# Fitting a minibinder to a YmaF family protein

The target, a bacterial YmaF family protein: MIGGFHTHNFGGHTTINDNHRHSYGRQTSPEANVPGHVHSMIDITTLVDGHRHRISVKTGPSISTGNGHTHRYSGTTSFDDGHVHYFKGYTSRYPN

The starting design, an 86-residue minibinder: MRKRRKVTIIITVNGRTTTITGNTDDEDYVLSRVEEAFKKGSGTLTATREPEDADDNYDDYDNLSFPGDVDNYSEALDIIRLIIRQ

Computed backbone of the complex, before any changes:
């Protein structure tokens, strides 16, 4: 156990742009569980229509869910193959 | 009174995809189907809601990652409820 450091899972589908969408998902960066902390989300989408996109954003601050917390996130993928996609959602919950 | 809107939820758990359709005014049905789909492992969901303007189907979406092995899903379902209600 590393000094109270933790991660969340994140993932989902992007918006449909240029007649397709991608999936993504992995764990956030590990961070200390202090009030208002954020995580980094770095990922590469699935291969669709011959290409992938990169994801690199920070989450919003921790949101209490009673016995745990989650984070809101949103962003735009890298520009690849002439377009971008958008994504948003909530991370998985981590218990307090 | 808010207009009743169609909701489509796509859940992927361990590579298996479940599609749930319902309406924003039948939340208990939708949440029970979501809970059943998540029992088997970690996964993701995307909630897509019929927009009030039919020209813009993907403005009303959200994703949620769910750890799958959590013995108490109640707090995760609260977040899923927020996703459905947007």
């Amino acid at each position: 156990m590393i000094g109270g450091f933790h991660t969340h899972n994140f993932g989902g589908h992007t918006t449909i742009n240029d007649n397709h969408r991608h999936s993504y998902g992995r764990q956030t960066s590990p961070e200390a569980n202090v009030p208002g902390h954020v995580h980094s989300m770095i990922d590469i989408t699935t291969l669709v229509d011959g290409h992938r996109h990169r994801i690199s954003v920070k989450t919003g601050p921790s949101i209490s869910t009673g016995n745990g917390h989650t984070h809101r996130y949103s962003g735009t993928t890298s520009f690849d193959d002439g377009h971008v996609h958008y994504f948003k959602g909530y991370t998985s919950r981590y218990p307090n | 009174m808010r207009k009743r809107r169609k909701v489509t939820i796509i859940i992927t758990v361990n590579g298996r995809t479940t599609t749930i359709t319902g309406n924003t005014d039948d939340e208990d049905y939708v949440l029970s189907r979501v809970e059943e789909a998540f029992k088997k492992g970690s996964g993701t969901l995307t909630a897509t809601r019929e927009p009030e303007d039919a020209d813009d189907n993907y403005d009303d979406y959200d994703n949620l990652s769910f750890p799958g092995d959590v013995d108490n899903y109640s707090e995760a379902l609260d977040i899923i409820r927020l996703i459905i209600r947007q």

The site centred on a target strand running from Y86 to Y90, which offered aromatic rings, the long side chain of K88 and backbone groups available for hydrogen bonding. Around it lay the target's positively charged R72 and R93, and loops carrying T15, T65 and N67. The starting binder met this surface with its fourth strand, the loop leading into that strand, and its second helix.

Each round made one or two swaps in the binder and compared the result with the running best. All structures and affinity changes here were computed by a model that judges predicted interfaces, and none was measured.

## The binder's third strand and the long loop

Round 1 tried T44Y, and predicted affinity fell. The threonine, on the binder's third strand, had made no lasting contact with the target, and the tyrosine variant could not be placed reliably. The contacts did not explain the loss.

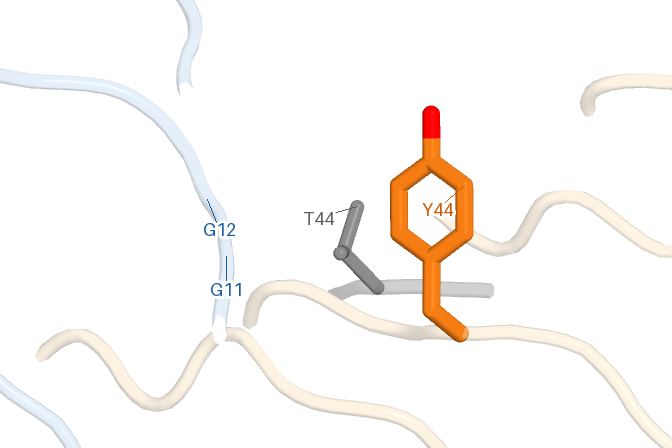
T44Y laid onto the earlier pose, with the old side chain in gray, the new one in orange, and target G11 and G12 in blue. Throughout, dashed lines are the polar contacts of just the one model drawn; a bond that most other predictions lack is treated as absent in the text.

In round 2, D62Y lowered predicted affinity. This loop aspartate had formed a salt bridge with target R72, which a neutral tyrosine cannot do. Losing that charge pair was a plausible cause, though the variant's binding geometry was too uncertain to confirm it.

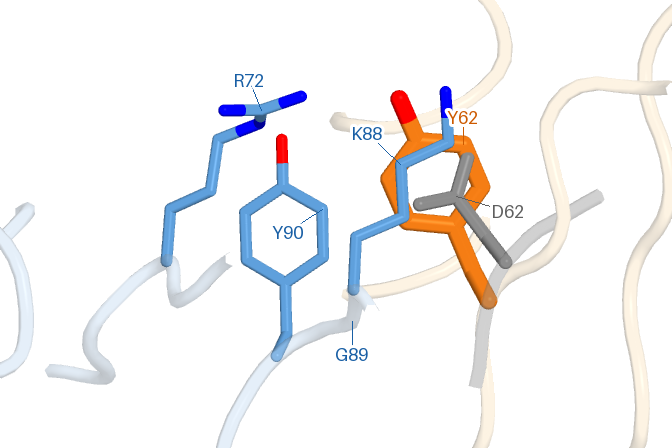
D62Y with target R72, K88, G89 and Y90.

Round 3 paired Y58F/F66H, and predicted affinity dropped. In the binder, loop residue Y58 had only grazed target T15, and F66 on the fourth strand had only grazed target S92. The swaps removed a hydroxyl from one ring and made the other more polar, but with no dependable model of the complex, neither could be singled out.

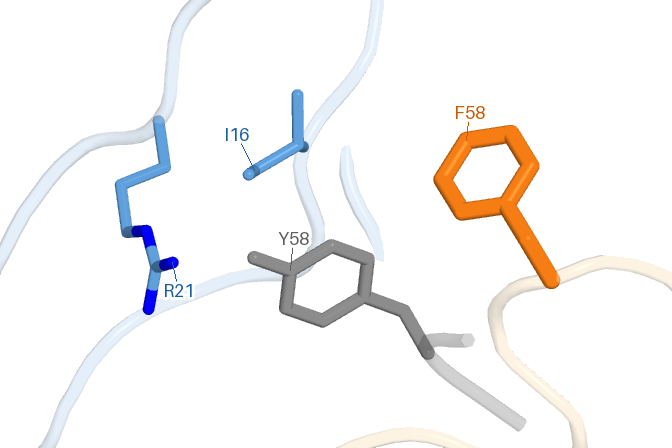
Y58F overlaid on the earlier pose, with target I16 and R21.

With T44Q/D62Q in round 4, predicted affinity fell again. Glutamine kept binder position 62 polar but gave up the charge that had paired with target R72, and no clear binding mode emerged. This fitted the idea that the charge mattered in the starting design, although the swap at position 44 may have contributed.

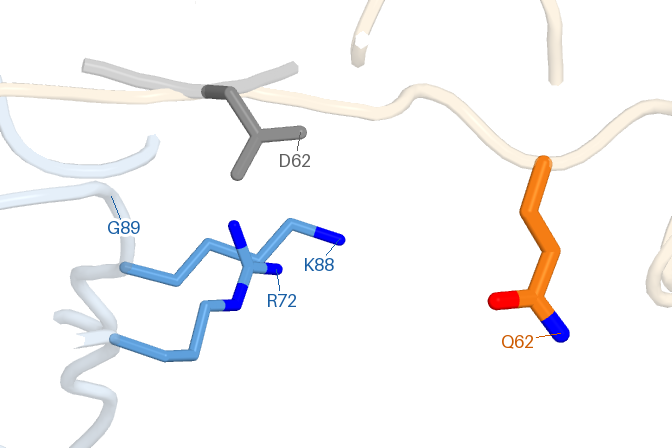
D62Q set onto the earlier pose, with target R72, K88 and G89.

## The fourth strand and its surroundings

Round 5 brought Y58W/S65L and a fall in predicted affinity. Binder S65 had rested against target N9 and F10 and hydrogen-bonded to the backbone of G11. Leucine has no hydroxyl for such a bond, and tryptophan added bulk to the loop. Either could have hurt, and the variant's position on the target remained unresolved.

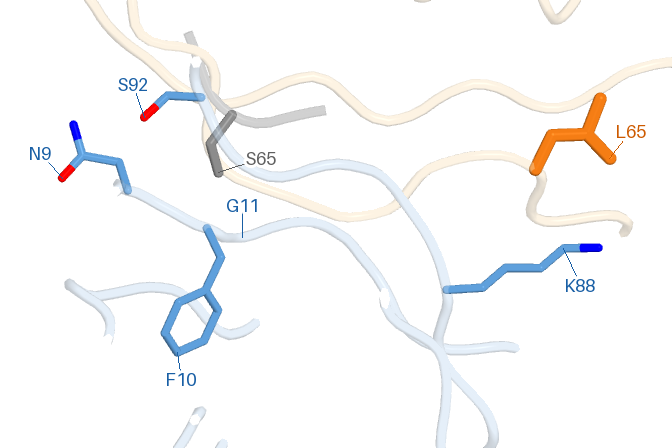
S65L laid onto the earlier pose, with target N9, F10, G11, K88 and S92.

Round 6 tried S65Q/Q86D, and predicted affinity rose, making this the running best. At the binder's C-terminus, Q86 had just brushed target R72 and Y90. The aspartate packed against both, forming a salt bridge with the arginine and a hydrogen bond with the tyrosine. Binder Q65 traded the serine's contacts for packing against target G12 and a backbone-to-backbone hydrogen bond with Y90.

The binder also shifted. Its Y61 met target Y86, and its D62 and L64 engaged target K88, while its N63 lost hydrogen bonds to target H13, Y24 and K88. The new acid beside target R72 was an appealing explanation, but the two swaps were never separated.

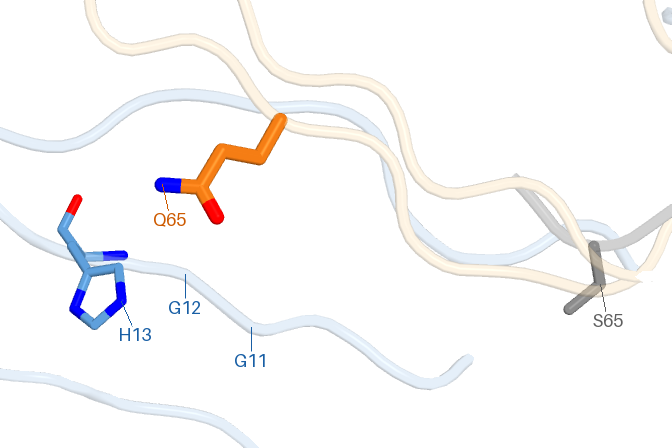
S65Q with target G11, G12 and H13, the old binder laid onto the new pose.

In round 7, P67A/I83T sent predicted affinity down. I83, on the binder's second helix, had leaned on target Y90, whereas the smaller, more polar threonine kept no stable contact. Binder P67 had only skimmed the target, and alanine retained just a faint touch on target S92. Lost packing at the tyrosine seemed the likelier cause, though it was not isolated.

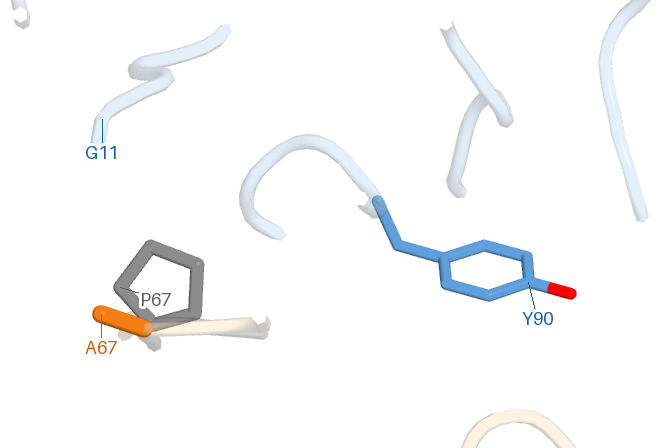
P67A with target G11 and Y90.

The swaps in round 8 were N57M/F66V, and predicted affinity declined. By now binder F66 lay across target Y90, T91 and S92, and the shorter valine held none of them. Methionine in the loop made only glancing contacts with target T15, I16 and N17. The binder moved, bringing its I79 against target T65 but costing its Y61, D62 and L64 interactions with target K88. The large ring may have helped keep the strand seated.

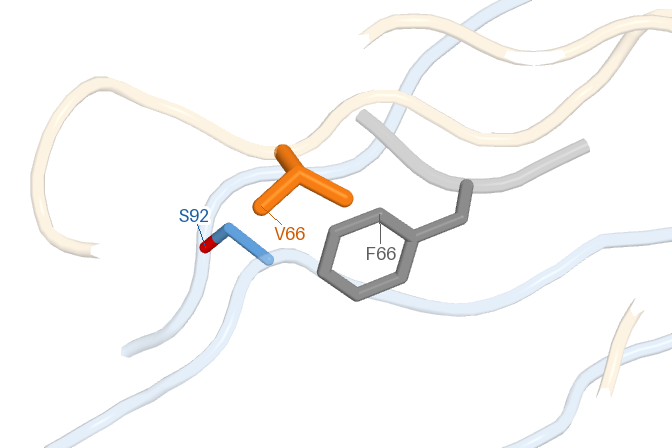
F66V with target S92, the old binder overlaid on the new pose.

Round 9 introduced P51A/P67T, which raised predicted affinity, and both swaps were carried forward. Binder position 51 had no steady target partner before or after, and T67 merely brushed target S92. The gains appeared elsewhere: binder D60 packed against target T15 and hydrogen-bonded to the backbone of I16, and binder D69 made a backbone hydrogen bond to target R93. Binder Q65 lost its packing with target G12.

Proline restricts the backbone, so removing two may have let neighbouring residues settle. Removing P67 was no guarantee of improvement, however, as the pair in round 7 had shown.

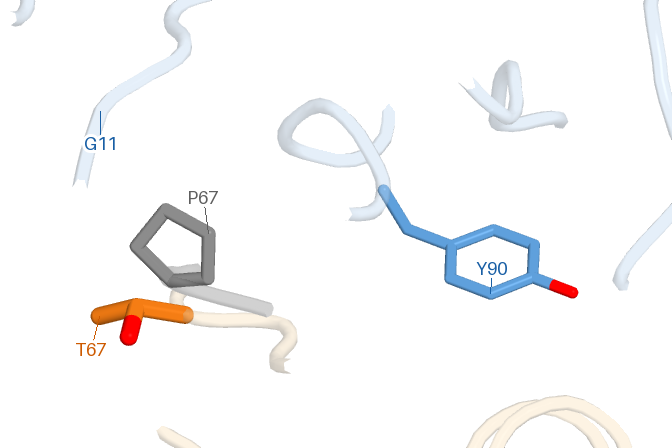
P67T with target G11 and Y90.

In round 10, N57D alone lifted predicted affinity and joined the running best. The loop asparagine had no persistent contact at this stage, while the aspartate packed against target I16. A close approach between two positive charges, binder R49 and target K88, also disappeared. Since aspartate is about the size of asparagine and has no special liking for isoleucine, the benefit may have come from a repositioned loop.

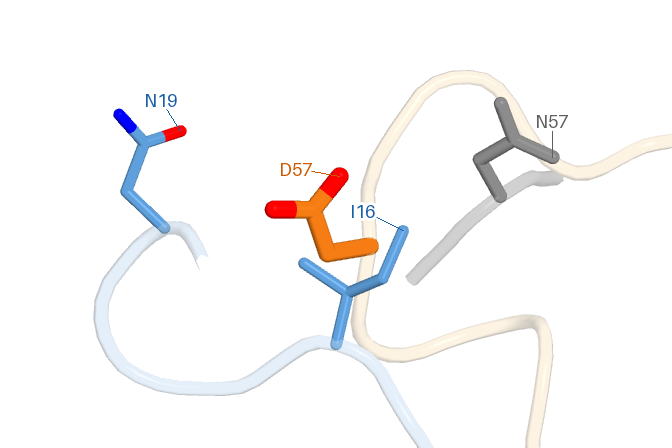
N57D with target I16 and N19, the old binder set onto the new pose.

## The surface around target Y90

Round 11 tested F66E/L82I, and predicted affinity fell sharply. Binder F66 had covered the target from Y90 to R93, and L82 on the second helix had packed against target I63 and Y90. The variant had no trustworthy placement. Glutamate might look suitable near an arginine, but it sacrificed a broad nonpolar face, while isoleucine changed the shape of the helix contact. All three replacements of F66 had accompanied a loss, though always alongside another swap.

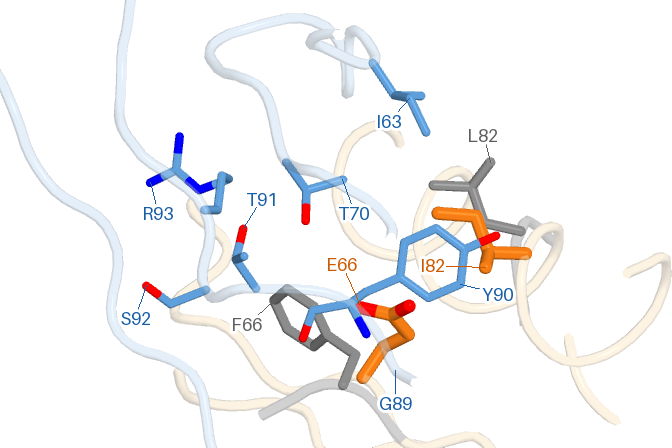
F66E/L82I laid onto the earlier pose, with target I63, T70 and G89 through R93.

With N63Q/I83Y in round 12 came a steep fall in predicted affinity. Binder N63 was by then only in light contact with target K88, whereas I83 still sat against target Y90. The model could not settle on a complex. Together with round 7, this suggested that position 83 suited a medium-sized hydrophobic side chain, although the longer glutamine at 63 could also have been responsible.

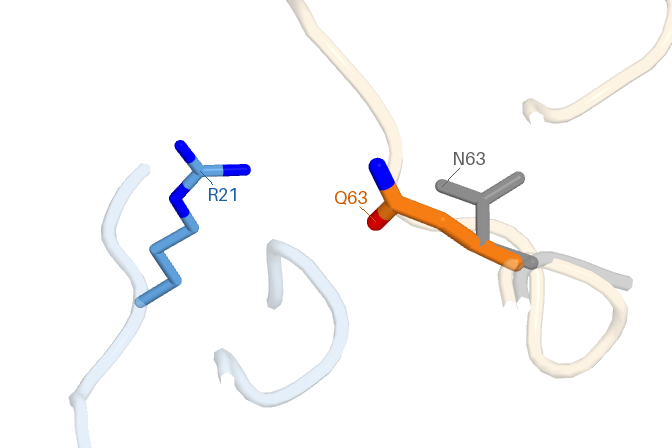
N63Q overlaid on the earlier pose, with target R21.

Round 13 made the single swap L64I, and predicted affinity rose, giving a new running best. On the fourth strand, leucine had packed only against target K88, while isoleucine reached K88, G89 and Y90. Binder D86 also regained packing with target Y90, although binder R49 returned to the vicinity of target K88.

Leucine and isoleucine contain the same atoms, but isoleucine branches closer to the backbone and tends to favor strands. That shape probably fitted this stretch of the target better.

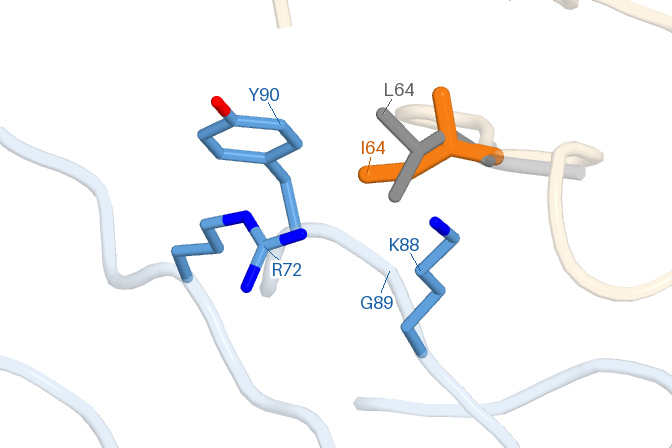
L64I with target R72, K88, G89 and Y90.

## The second helix and the neighbouring strand

In round 14, E75P/D86E lowered predicted affinity. Binder E75 had formed a salt bridge with target R93 and hydrogen bonds to T65 and the backbone of N67 and G68. Proline, uncharged and often awkward in a helix, kept only packing against T65. At the binder's end, E86 preserved the salt bridge with target R72 but lost the aspartate's packing and its hydrogen bond to target Y90.

New contacts formed, including those of binder D71 with target T65 and G66, while others went, including the backbone bond between binder Q65 and target Y90. The gains apparently did not make up for the lost polar network.

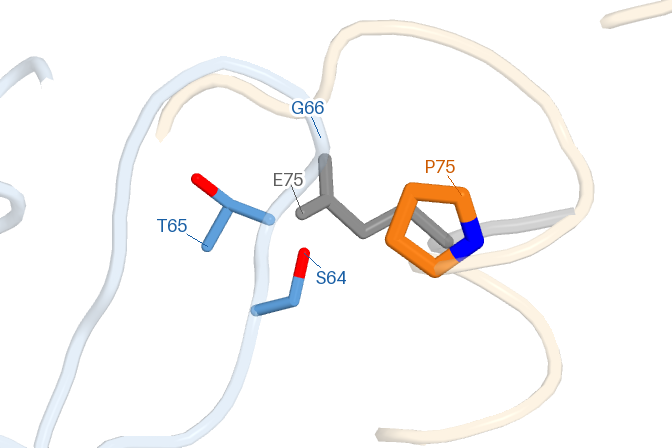
E75P with target S64, T65 and G66, the old binder laid onto the new pose.

Round 15 combined E75R/D78E, and predicted affinity plunged. Arginine put a positive charge where glutamate had paired with target R93, while binder D78 had scarcely reached target T65. Repulsion at position 75 was a reasonable inference, but the swaps came together and yielded no reliable structure for checking it.

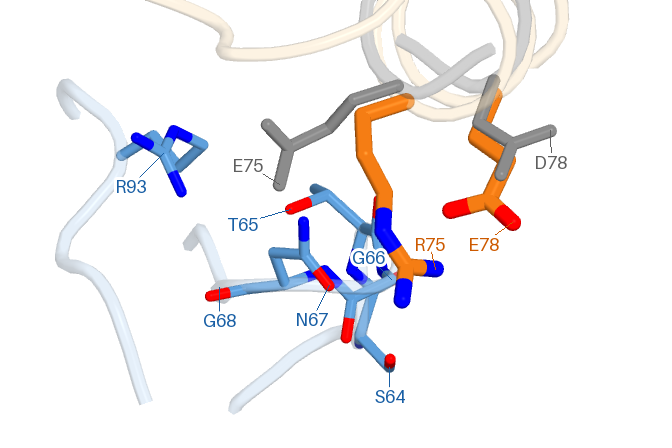
E75R/D78E set onto the earlier pose, with target S64 through G68 and R93.

For D57W/I64E in round 16, predicted affinity fell a long way. Binder D57 was now only grazing target I16, but I64 lay along target K88, G89 and Y90. How the variant would sit was unclear. Burying a glutamate there may have been costly even with a lysine nearby, and the bulky tryptophan may have disturbed the loop.

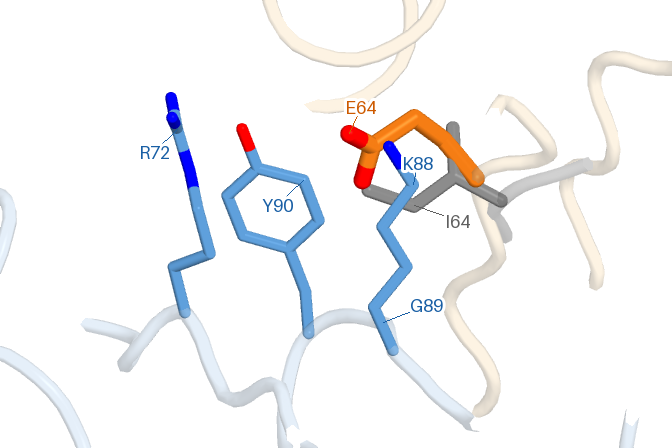
I64E with target R72, K88, G89 and Y90.

Round 17 tried E52D/S74K; predicted affinity rose, and both swaps were kept. Neither binder position, 52 in the loop or 74 in the second helix, made a sustained target contact before or after. Binder Y61 gained packing against target F87, hinting at an indirect effect, but the contacts offered no fuller explanation.

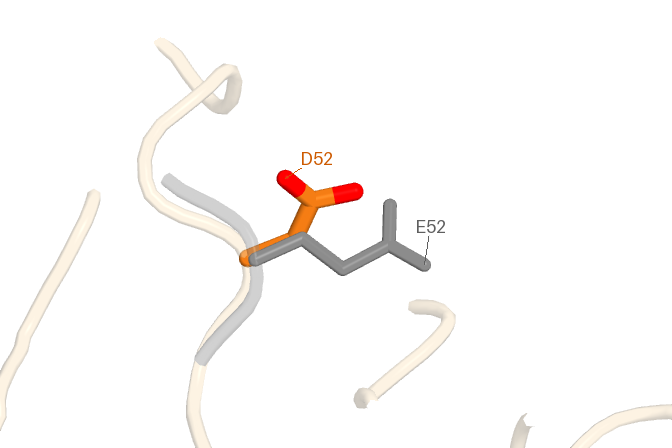
E52D, with no target residue close enough to be drawn.

## What this target wants from a binder

The design from round 17 was the best overall, with predicted affinity far above that of the start and a confidently modelled interface. It carried P51A/E52D/N57D/L64I/S65Q/P67T/S74K/Q86D.

The final sequence: MRKRRKVTIIITVNGRTTTITGNTDDEDYVLSRVEEAFKKGSGTLTATREADDADDDYDDYDNIQFTGDVDNYKEALDIIRLIIRD

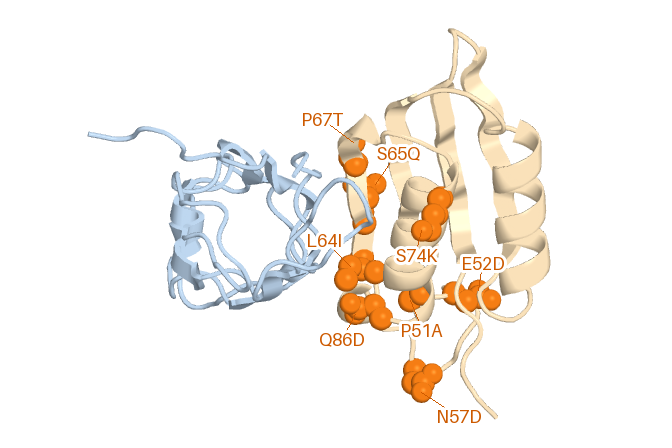
The final complex, with the target in pale blue, the binder in pale orange and side chains that differ from the start as orange spheres.

The predictions favored a hydrophobic cluster around target Y90, built from the binder's isoleucine at 64, phenylalanine at 66 and medium-sized aliphatic side chains at 82 and 83. Binder Y61 extended the packing over target T15 and Y86 through K88, and binder I79 covered target T65, though neither was varied. Backbone hydrogen bonds from binder positions 61, 65 and 69 tied this surface to target K88, Y90 and R93.

At the edges, the predictions favored acids facing the target's arginines: binder E75 and D71 at R93, and binder D86 at R72, where the short aspartate also hydrogen-bonded to target Y90. Near target I16, binder D60 bonded to the backbone, and aspartate was preferred to asparagine at binder position 57.

The changes to avoid, by these predictions, were charge at binder positions 64 or 66, loss of the phenyl ring at 66, threonine or tyrosine at 83, and proline or a positive charge at 75. Removing the acid at 62 was also disfavored in the starting design, although it was not among the final contacts. Most of these warnings came from paired swaps, so they are less certain than the predicted gains from N57D and L64I, each of which was tested alone.